Q: What surface of the target does this binder cover?

A: It covers a largely helical face of the chemotaxis protein CheY from Thermotoga maritima, along with neighbouring loops. The patch is hydrophobic in the middle and charged around the edge.

Q: The binder is an antibody Fv, and these are the sequences.

Target: MGKRVLIVDDAAFMRMMLKDIITKAGYEVAGEATNGREAVEKYKELKPDIVTMDITMPEMNGIDAIKEIMKIDPNAKIIVCSAMGQQAMVIEAIKAGAKDFIVKPFQPSRVVEALNKVSK

Starting design: VH: QVQLVQSGAEVKKPGASVKVSCKGSGYTFTDKLMHWVRQAPGQRLEWIGEIEPKSGSTYYNQKFKGRVTLTVDISASTAYMELSSLRSEDTAVYYCARTFLDVDLGVALDVWGQGTLVTVSS VL: DVVMTQSPLSLPVTPGEPASISCRSSQSVDPNYPYRYPNWYLQKPGQSPQLLIYGGSNRASGVPDRFSGSGSGTDFTLKISRVEAEDVGVYYCMQRFDEPITFGQGTKVEIK

In silico complex, binder last:
């Protein structure tokens, strides 16, 4: 069962929040990325089991990264992080290959639920 | 013992820049966000911005965006705040403070530096 | 921006008596997000702020149990069960759940 998570978000506070949630849930933080380009590089380097991918970053950066990761690994387990009211972008991310989504501000139980679901 | 130790008081003329340092000890410097907060005489505390030492990622209060730059020197366990185009209104005590975060208990600024008085006068 | 409104702004106290400080947030805090509850700080004369209460009700390390925090929704309270002379200073509430971080106006507690 895969427990290594790559966290992608340009906001350090959001990554710090996710790290605390992920660690408390018994998952391991494999690494962090602050943009989509770095996320793709870190995916290749770290080979994580799960990716949390922020799509609130400018100019579809997160969705483009999902597409690139899916080209590298069609079995990638990607959870989208979105803001309230971004349903169209969440749908696009799911079409690009994401498996689930979570919404900011993070509710810890919902994040853990998403992690558990994609790790099965 | 966790400590944040700041550089000494500064006197500047309008239009100049100031760079305040904040050295952390007693904890893993790269594990905590560092915040900067100021207090003008008789005024409330005002948040300036935050920096993540590991990545250099910053987030600024829009009031200061364009005039403030936060940086770190990881090897020295030191954070820096530089404020440019100083005005008399920038006269304040400037504090660094680190973040405590526990998603079940709370998020706070748990350790503060002693403060650095910056005086901007003609 | 989330506005934090404190009352009273000035609080003269007699040592040994209780004191209570109110903080109202312009946005409600959902109890399912305990990390979004406000913090309380004390700035003693000539000192930097020190954390008293985080997450609405948790005492920071070394803070005496005469200090307590409570509240929900938009209304939060710091209580001092028996004020001591060392408790004088300015008390601030702070929110961190939305950016920018904002502080209340401060409540100056003085011995009368």
């Amino acid at each position: 069962m895969g427990k290594r998570v790559l966290i992608v978000d340009d906001a350090a506070f959001m990554r710090m929040m996710l790290k605390d949630i992920i660690t408390k849930a018994g998952y391991e933080v494999a690494g962090e990325a602050t943009n989509g380009r770095e996320a793709v590089e870190k995916y290749k380097e770290l080979k994580p089991d799960i990716v949390t991918m922020d799509i609130t970053m400018p100019e579809m950066n997160g969705i483009d990264a999902i597409k690139e990761i899916m080209k590298i690994d069609p079995n990638a387990k990607i959870i989208v992080c979105s803001a309230m009211g971004q349903q169209a972008m969440v749908i696009e991310a799911i079409k690009a290959g994401a498996k689930d989504f979570i919404v900011k501000p993070f509710q810890p139980s919902r994040v853990v639920e998403a992690l558990n679901k994609v790790s099965k | 013992q966790v400590q944040l130790v700041q550089s000494g008081a500064e006197v500047k003329k309008p239009g100049a820049s100031v760079k305040v340092s904040c050295k952390g000890s007693g904890y893993t410097f790269t594990d905590k966000l560092m915040h900067w907060v100021r207090q003008a005489p008789g005024q409330r505390l005002e948040w300036i911005g935050e920096i993540e030492p590991k990545s250099g990622s910053t987030y600024y209060n829009q009031k200061f965006k364009g005039r403030v730059t936060l940086t770190v020197d990881i090897s020295a366990s030191t954070a820096y705040m530089e404020l440019s185009s100083l005005r008399s209104e920038d006269t304040a005590v400037y504090y660094c403070a680190r973040t405590f975060l526990d998603v079940d208990l709370g998020v706070a600024l748990d350790v503060w530096g002693q403060g650095t008085l910056v005086t901007v006068s003609s | 921006d989330v506005v934090m409104t404190q009352s009273p702004l000035s609080l003269p106290v007699t040592p040994g008596e209780p004191a209570s400080i109110s903080c109202r947030s312009s946005q409600s805090v959902d109890p399912n997000y305990p990390y979004r509850y406000p913090n309380w700080y004390l700035q003693k004369p000539g000192q930097s702020p020190q954390l008293l209460i985080y997450g609405g009700s948790n005492r920071a390390s070394g803070v005496p149990d005469r200090f307590s925090g409570s509240g929900s929704g938009t209304d939060f309270t710091l209580k001092i069960s028996r004020v001591e002379a060392e408790d004088v200073g300015v008390y601030y509430c702070m929110q961190r759940f939305d950016e920018p971080i904002t502080f209340g106006q401060g409540t100056k507690v003085e011995i009368k």

How should I read your answers?

A: The structures are computed, so every effect on binding is a prediction, not a measurement. HC and LC mark the binder's heavy and light chains, each numbered sequentially; residues without either label are CheY's. Each variant is built on and compared with the baseline, the best design so far.

Q: True or false: with LC R36I, the binder no longer binds as well as the baseline.

A: True, it is predicted to bind less well. In CDR-L1, LC Arg36 rests against CheY's Pro105. Isoleucine finds no lasting contact, and LC Tyr33 loses touch with that proline too. Branching so near the backbone may suit this loop poorly.

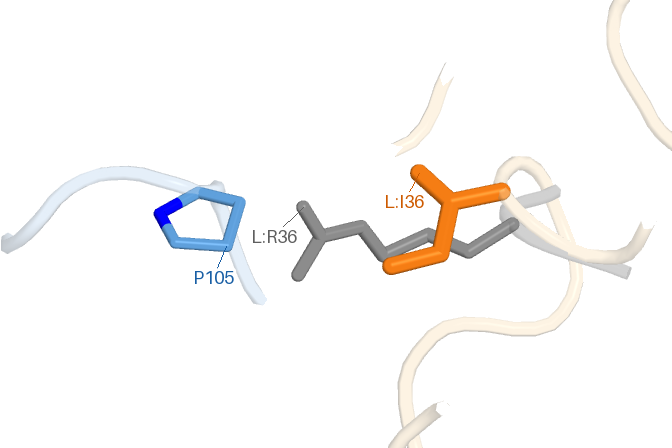
LC R36I beside CheY's Pro105, with the old side chain gray, the new one orange and the target blue. Throughout, dashed lines are the polar contacts of just the one model drawn; the text counts only contacts that most of the models share.

Q: Does HC L101I favour binding or disfavour it?

A: Neither, the prediction suggests, so leucine stays. HC Leu101 in CDR-H3 lies across Phe13, Met16, Met17 and Asp20. Isoleucine reaches only Phe13 and Met16, while LC Asn32 gains a contact with Gln107 that may offset the loss.

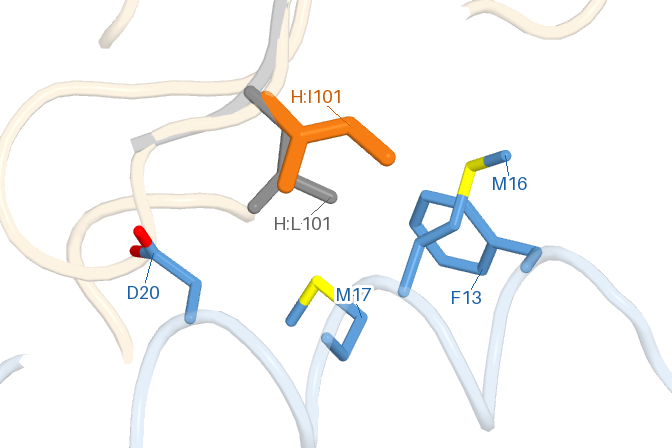
HC L101I with CheY's Phe13, Met16, Met17 and Asp20.

Q: What's the binding outcome of HC V107Y?

A: A predicted reduction. Either side chain meets Phe13 from CDR-H3, but with tyrosine, HC Leu101 loses Phe13 and Asp20. The larger ring probably crowds its neighbour, and relief of a repulsion between HC Lys54 and CheY's Lys19 does not compensate.

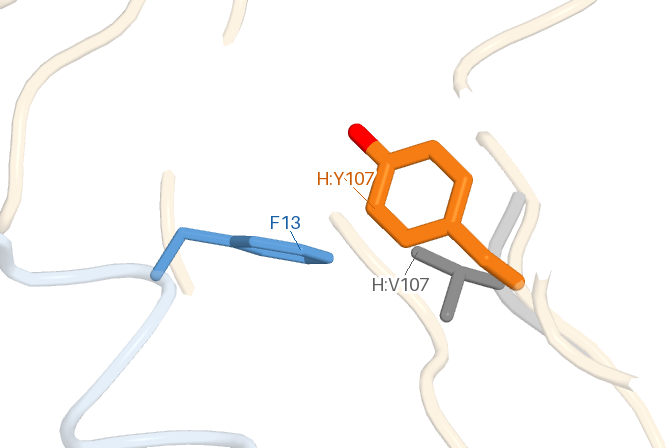
HC V107Y with CheY's Phe13.

Q: If HC V103I were adopted, would it be worth keeping?

A: No, modelled binding declines. Like valine, isoleucine at this CDR-H3 position nestles among Met17, Asp20, Ile21 and Pro108 and hydrogen-bonds to Asp20 through its backbone. The unchanged contacts don't explain the decline, though the space may be tight for an extra carbon.

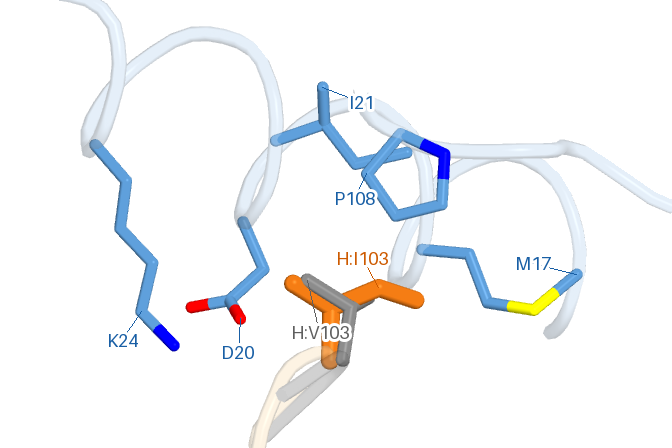
HC V103I with CheY's Met17, Asp20, Ile21, Lys24 and Pro108.

Q: Does LC R36L undermine what the baseline already does well?

A: No, it builds on it with a slight predicted gain, and becomes the baseline. Leucine keeps arginine's contact with Pro105, LC Tyr33 gains a hydrogen bond to that proline's backbone, and LC Asn32 reaches Gln107, although HC Val103 loses Met17. Leucine branches farther out than isoleucine, so shape seems to matter more than hydrophobicity alone.

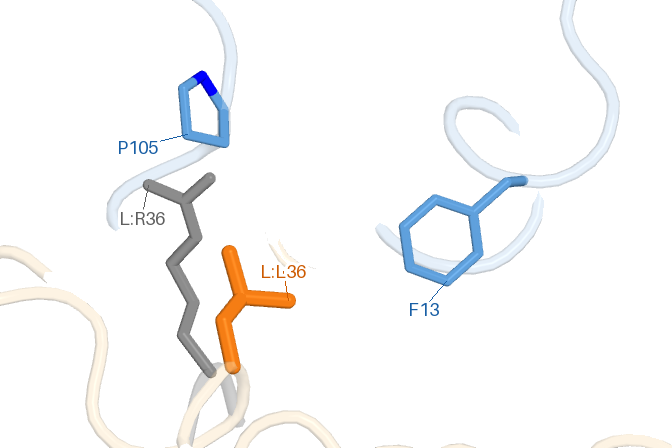
LC R36L with CheY's Phe13 and Pro105.

Q: True or false: with HC L101I plus LC Y37L, G56A and P100T, binding falls below the baseline's.

A: False; it is computed to bind about as well, and the baseline stands. HC Ile101 again gives up Met17 and Asp20, and the mutated LC positions have no stable contact before or after. Elsewhere, Pro105 loses LC Leu36 and its hydrogen bond from LC Tyr33. Perhaps balancing this, HC Ser55 bonds to Arg15, HC Val103 regains Met17 and LC Tyr35 leans on Phe106.

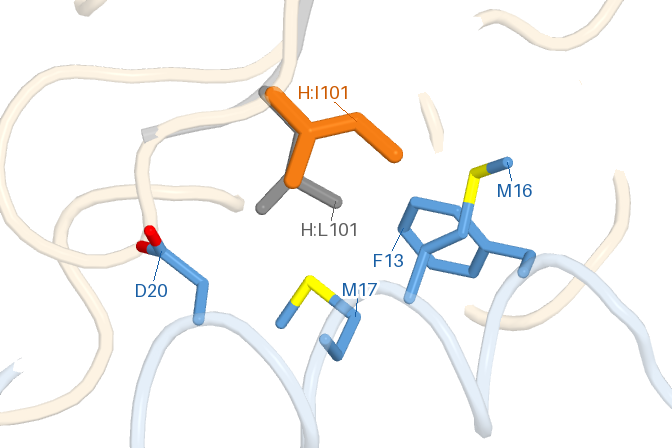
HC L101I in this combination, with CheY's Phe13, Met16, Met17 and Asp20.

Q: Do HC D31K, K32H and V103I with LC L36W favour binding or disfavour it?

A: They strongly disfavour it in the prediction, which cannot place the binder reliably. In the baseline, HC Asp31 only grazes Met16 and HC Lys32 has no steady partner, while HC Val103 engages Asp20, Ile21 and Pro108, and LC Leu36 meets Pro105. HC V103I is unfavourable alone and tryptophan may be too bulky, but the blame cannot be apportioned.

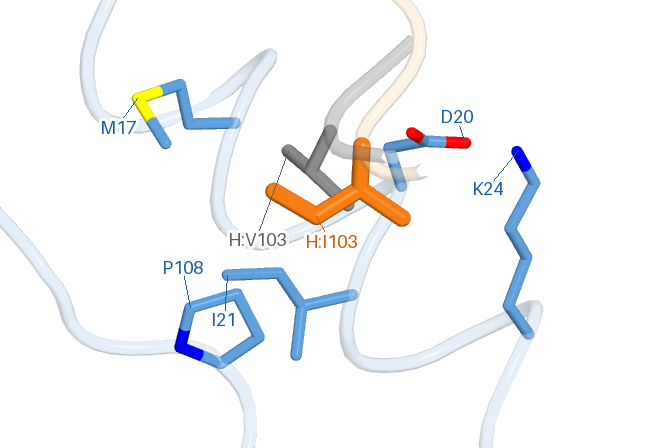
HC V103I in this combination, with CheY's Met17, Asp20, Ile21, Lys24 and Pro108.

Q: What does HC S57H do to binding?

A: It reduces predicted binding. In CDR-H2, HC Ser57 just brushes Asp10, Arg15 and Thr34. Histidine hydrogen-bonds to the Asp10 backbone, HC Tyr59 reaches Ala11, and LC Tyr33 bonds to Gln107. These gains leave the decline unexplained: more contacts need not mean a better design.

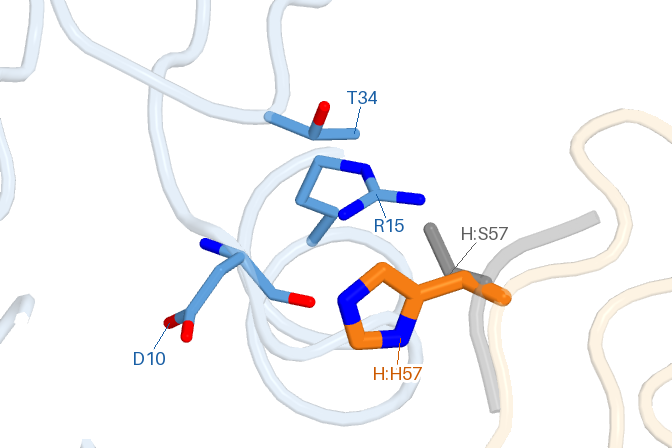
HC S57H with CheY's Asp10, Arg15 and Thr34.

Q: Would HC E52R be worth keeping?

A: No, expected binding drops sharply, and the binder's position becomes uncertain. HC Glu52 in CDR-H2 touches Ala12 and forms a salt bridge with Arg15, despite lying near the acidic Glu32. Reversing its charge probably turns the attraction to Arg15 into repulsion.

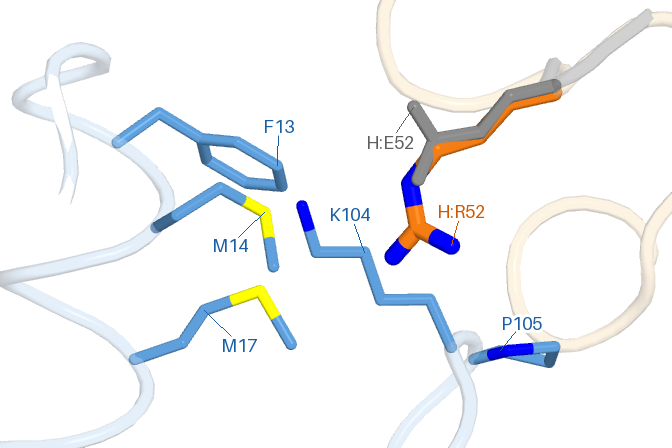
HC E52R, with the old binder laid onto the new pose, and CheY's Phe13, Met14, Met17, Lys104 and Pro105.

Q: Does LC Y33L undermine the baseline's strengths?

A: No, it improves modelled binding and is carried forward. LC Tyr33 in CDR-L1 lies along Pro105, Phe106 and Gln107. Leucine keeps Pro105 and Gln107 but gives up Phe106 and the hydrogen bond to the Pro105 backbone. Those losses don't explain a gain; a smaller side chain may simply settle more easily in this version of the binder.

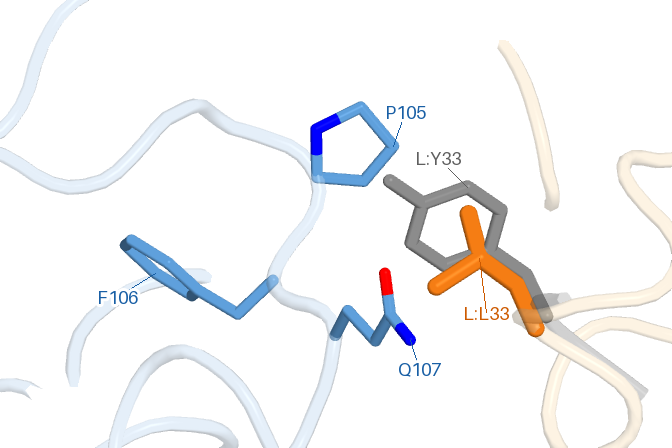
LC Y33L with CheY's Pro105, Phe106 and Gln107.

Q: True or false: with LC L33F, the binder no longer matches the baseline.

A: True, predicted binding is weaker, so leucine stays. The ring restores contact with Phe106, HC Lys54 pairs with Glu32, and HC Val103 regains Met17. Contacts again don't account for the result, but in this setting leucine beats both aromatic residues.

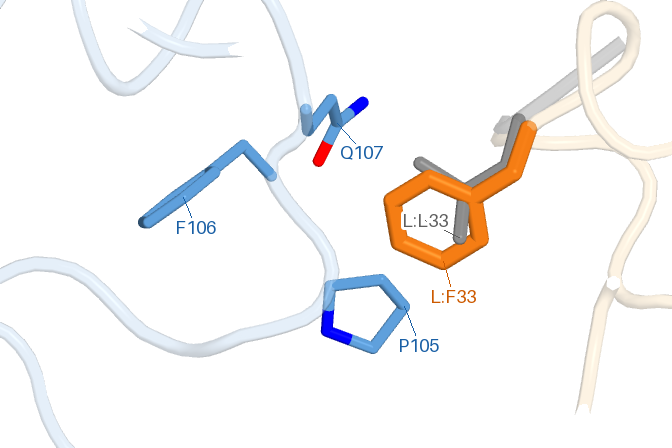
LC L33F with CheY's Pro105, Phe106 and Gln107.

Q: Is HC E52D favourable or unfavourable for binding?

A: Neither, it seems from the prediction, and it is not adopted here. Aspartate keeps the Ala12 contact and the Arg15 salt bridge, still near Glu32, which suggests that charge matters more than length. HC Leu33 gains Ala12, HC Lys54 pairs with Glu32 and HC Ser55 bonds to Arg15, while LC Asn32 loses Gln107.

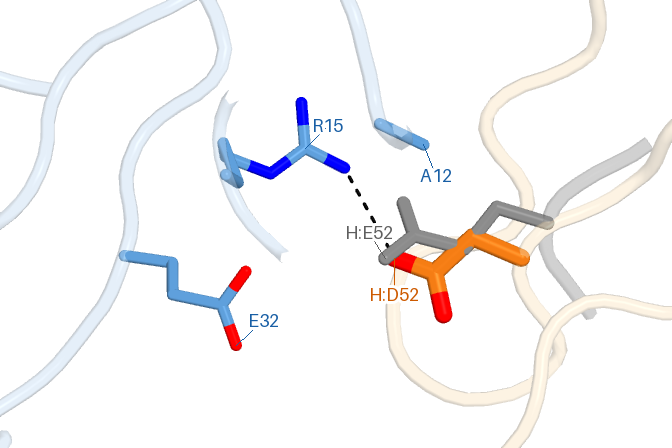
HC E52D with CheY's Ala12, Arg15 and Glu32.

Q: What's the binding outcome of HC M34L with LC N32G, L36R and Y37L?

A: A computed reduction. Glycine removes the LC Asn32 side chain that meets Gln107. LC Arg36 still touches Pro105 but undoes an earlier slight gain, and the other mutated positions make no lasting contact. LC Tyr35 loses Pro108, although HC Ser55 gains Arg15 and HC Val103 gains Met17. The CDR-L1 mutations are plausible causes, but none is isolated here.

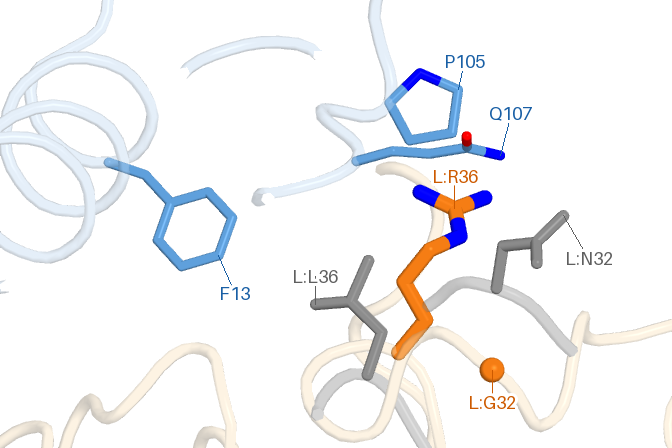
LC L36R and N32G with CheY's Phe13, Pro105 and Gln107.

Q: If HC L101I and D104Q were adopted with LC N32Q and R96I, would they be worth keeping?

A: No, predicted binding declines steeply. HC Gln104 still touches Lys24 but lacks aspartate's salt bridge, and HC Ile101 loses Met17. LC Gln32 adds a hydrogen bond to Gln107, and LC Ile96 in CDR-L3 keeps arginine's contact with Phe13. Among other shifts, LC Tyr35 loses Met17 and LC Leu36 loses Pro105. The missing salt bridge is a reasonable suspect, though it is not tested alone.

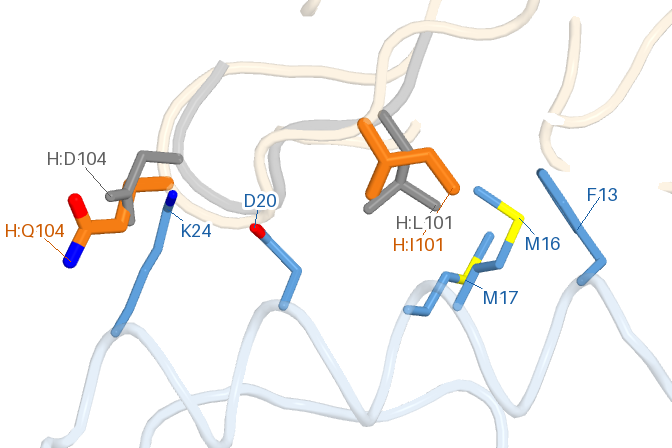
HC L101I and D104Q with CheY's Phe13, Met16, Met17, Asp20 and Lys24.

Q: Do HC E52D and T99E with LC L33Y and G56A undermine what the baseline does well?

A: No, they are predicted to build on it, and all enter the baseline. HC Asp52 keeps the salt bridge to Arg15, which now also hydrogen-bonds to HC Ser55 and HC Ser57. In CDR-H3, HC Glu99 meets Phe13 where threonine meets Met16. LC Tyr33 recovers Phe106 and its bond to the Pro105 backbone, while LC Ala56, like glycine, has no steady partner. HC Leu33 trades Phe13 for Ala12, and LC Tyr35 loses Pro108.

The polar network around Arg15 may help. Yet HC E52D alone is neutral, and leucine earlier outperforms LC Tyr33, so the credit belongs to the combination.

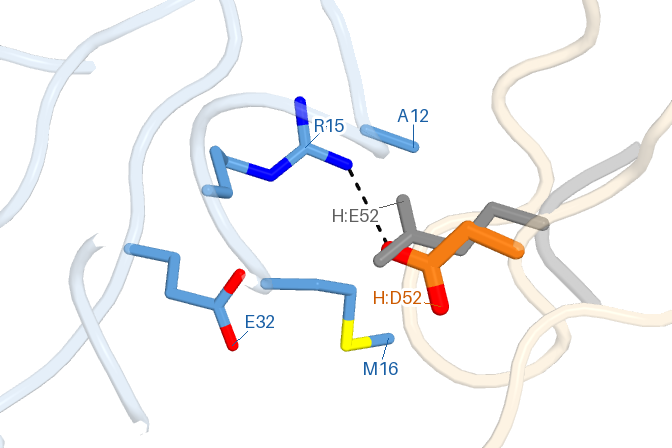
HC E52D in this combination, with CheY's Ala12, Arg15, Met16 and Glu32.

Q: True or false: with HC L33M and D104E plus LC Y33G and R96W, binding falls short of the baseline's.

A: True, it is predicted to be far weaker, with no trustworthy arrangement of the complex. Every mutation alters a contact: HC Leu33 in CDR-H1 with Ala12 and Met16, HC Asp104 with Lys24, LC Tyr33 with Pro105 through Gln107, and LC Arg96 with Phe13. Removing one ring while adding another may spoil the fit, but no single cause can be identified.

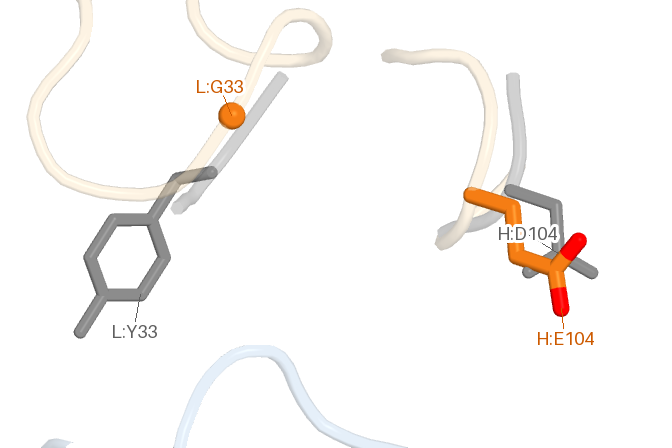
LC Y33G and HC D104E, with the old binder laid onto the new pose and no target residue drawn.

Q: Which design is best overall?

A: The one carrying HC E52D and T99E with LC R36L and G56A, its LC Tyr33 restored. It is predicted to bind far better than the start, with a confidently modelled interface.

Final design: VH: QVQLVQSGAEVKKPGASVKVSCKGSGYTFTDKLMHWVRQAPGQRLEWIGEIDPKSGSTYYNQKFKGRVTLTVDISASTAYMELSSLRSEDTAVYYCAREFLDVDLGVALDVWGQGTLVTVSS VL: DVVMTQSPLSLPVTPGEPASISCRSSQSVDPNYPYLYPNWYLQKPGQSPQLLIYGASNRASGVPDRFSGSGSGTDFTLKISRVEAEDVGVYYCMQRFDEPITFGQGTKVEIK

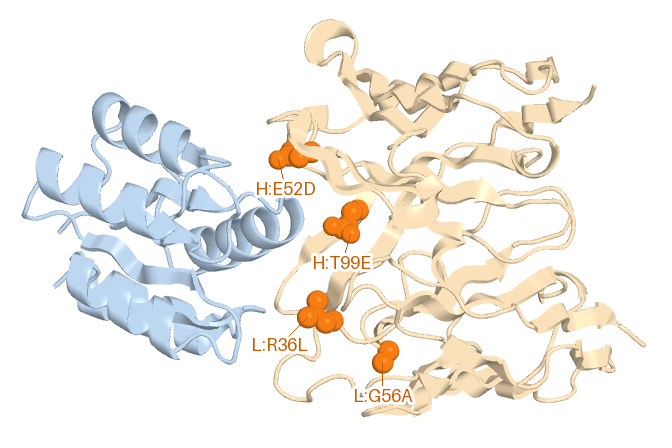
The whole final complex, with CheY pale blue, the binder pale orange and side chains that differ from the start as orange spheres.

Q: What does this target want from a binder?

A: The predictions favour compact hydrophobic side chains over Phe13, Met16, Met17 and Ile21, supplied by HC Leu33, HC Leu101, HC Val103 and HC Val107, with LC Tyr35 and LC Arg96 alongside. At the charged edge, they favour an acid of either length at HC 52 facing Arg15, with serines at HC 55 and 57, and retain HC Asp102 and HC Asp104 against Lys24. Along Pro105 to Gln107, they slightly prefer leucine at LC 36, with leucine at LC 33 or, in the best combination, tyrosine.

They tolerate isoleucine at HC 101 but disfavour it at HC 103 and LC 36. They also argue against tyrosine at HC 107, histidine at HC 57, phenylalanine at LC 33 and, most strongly among single mutations, arginine at HC 52.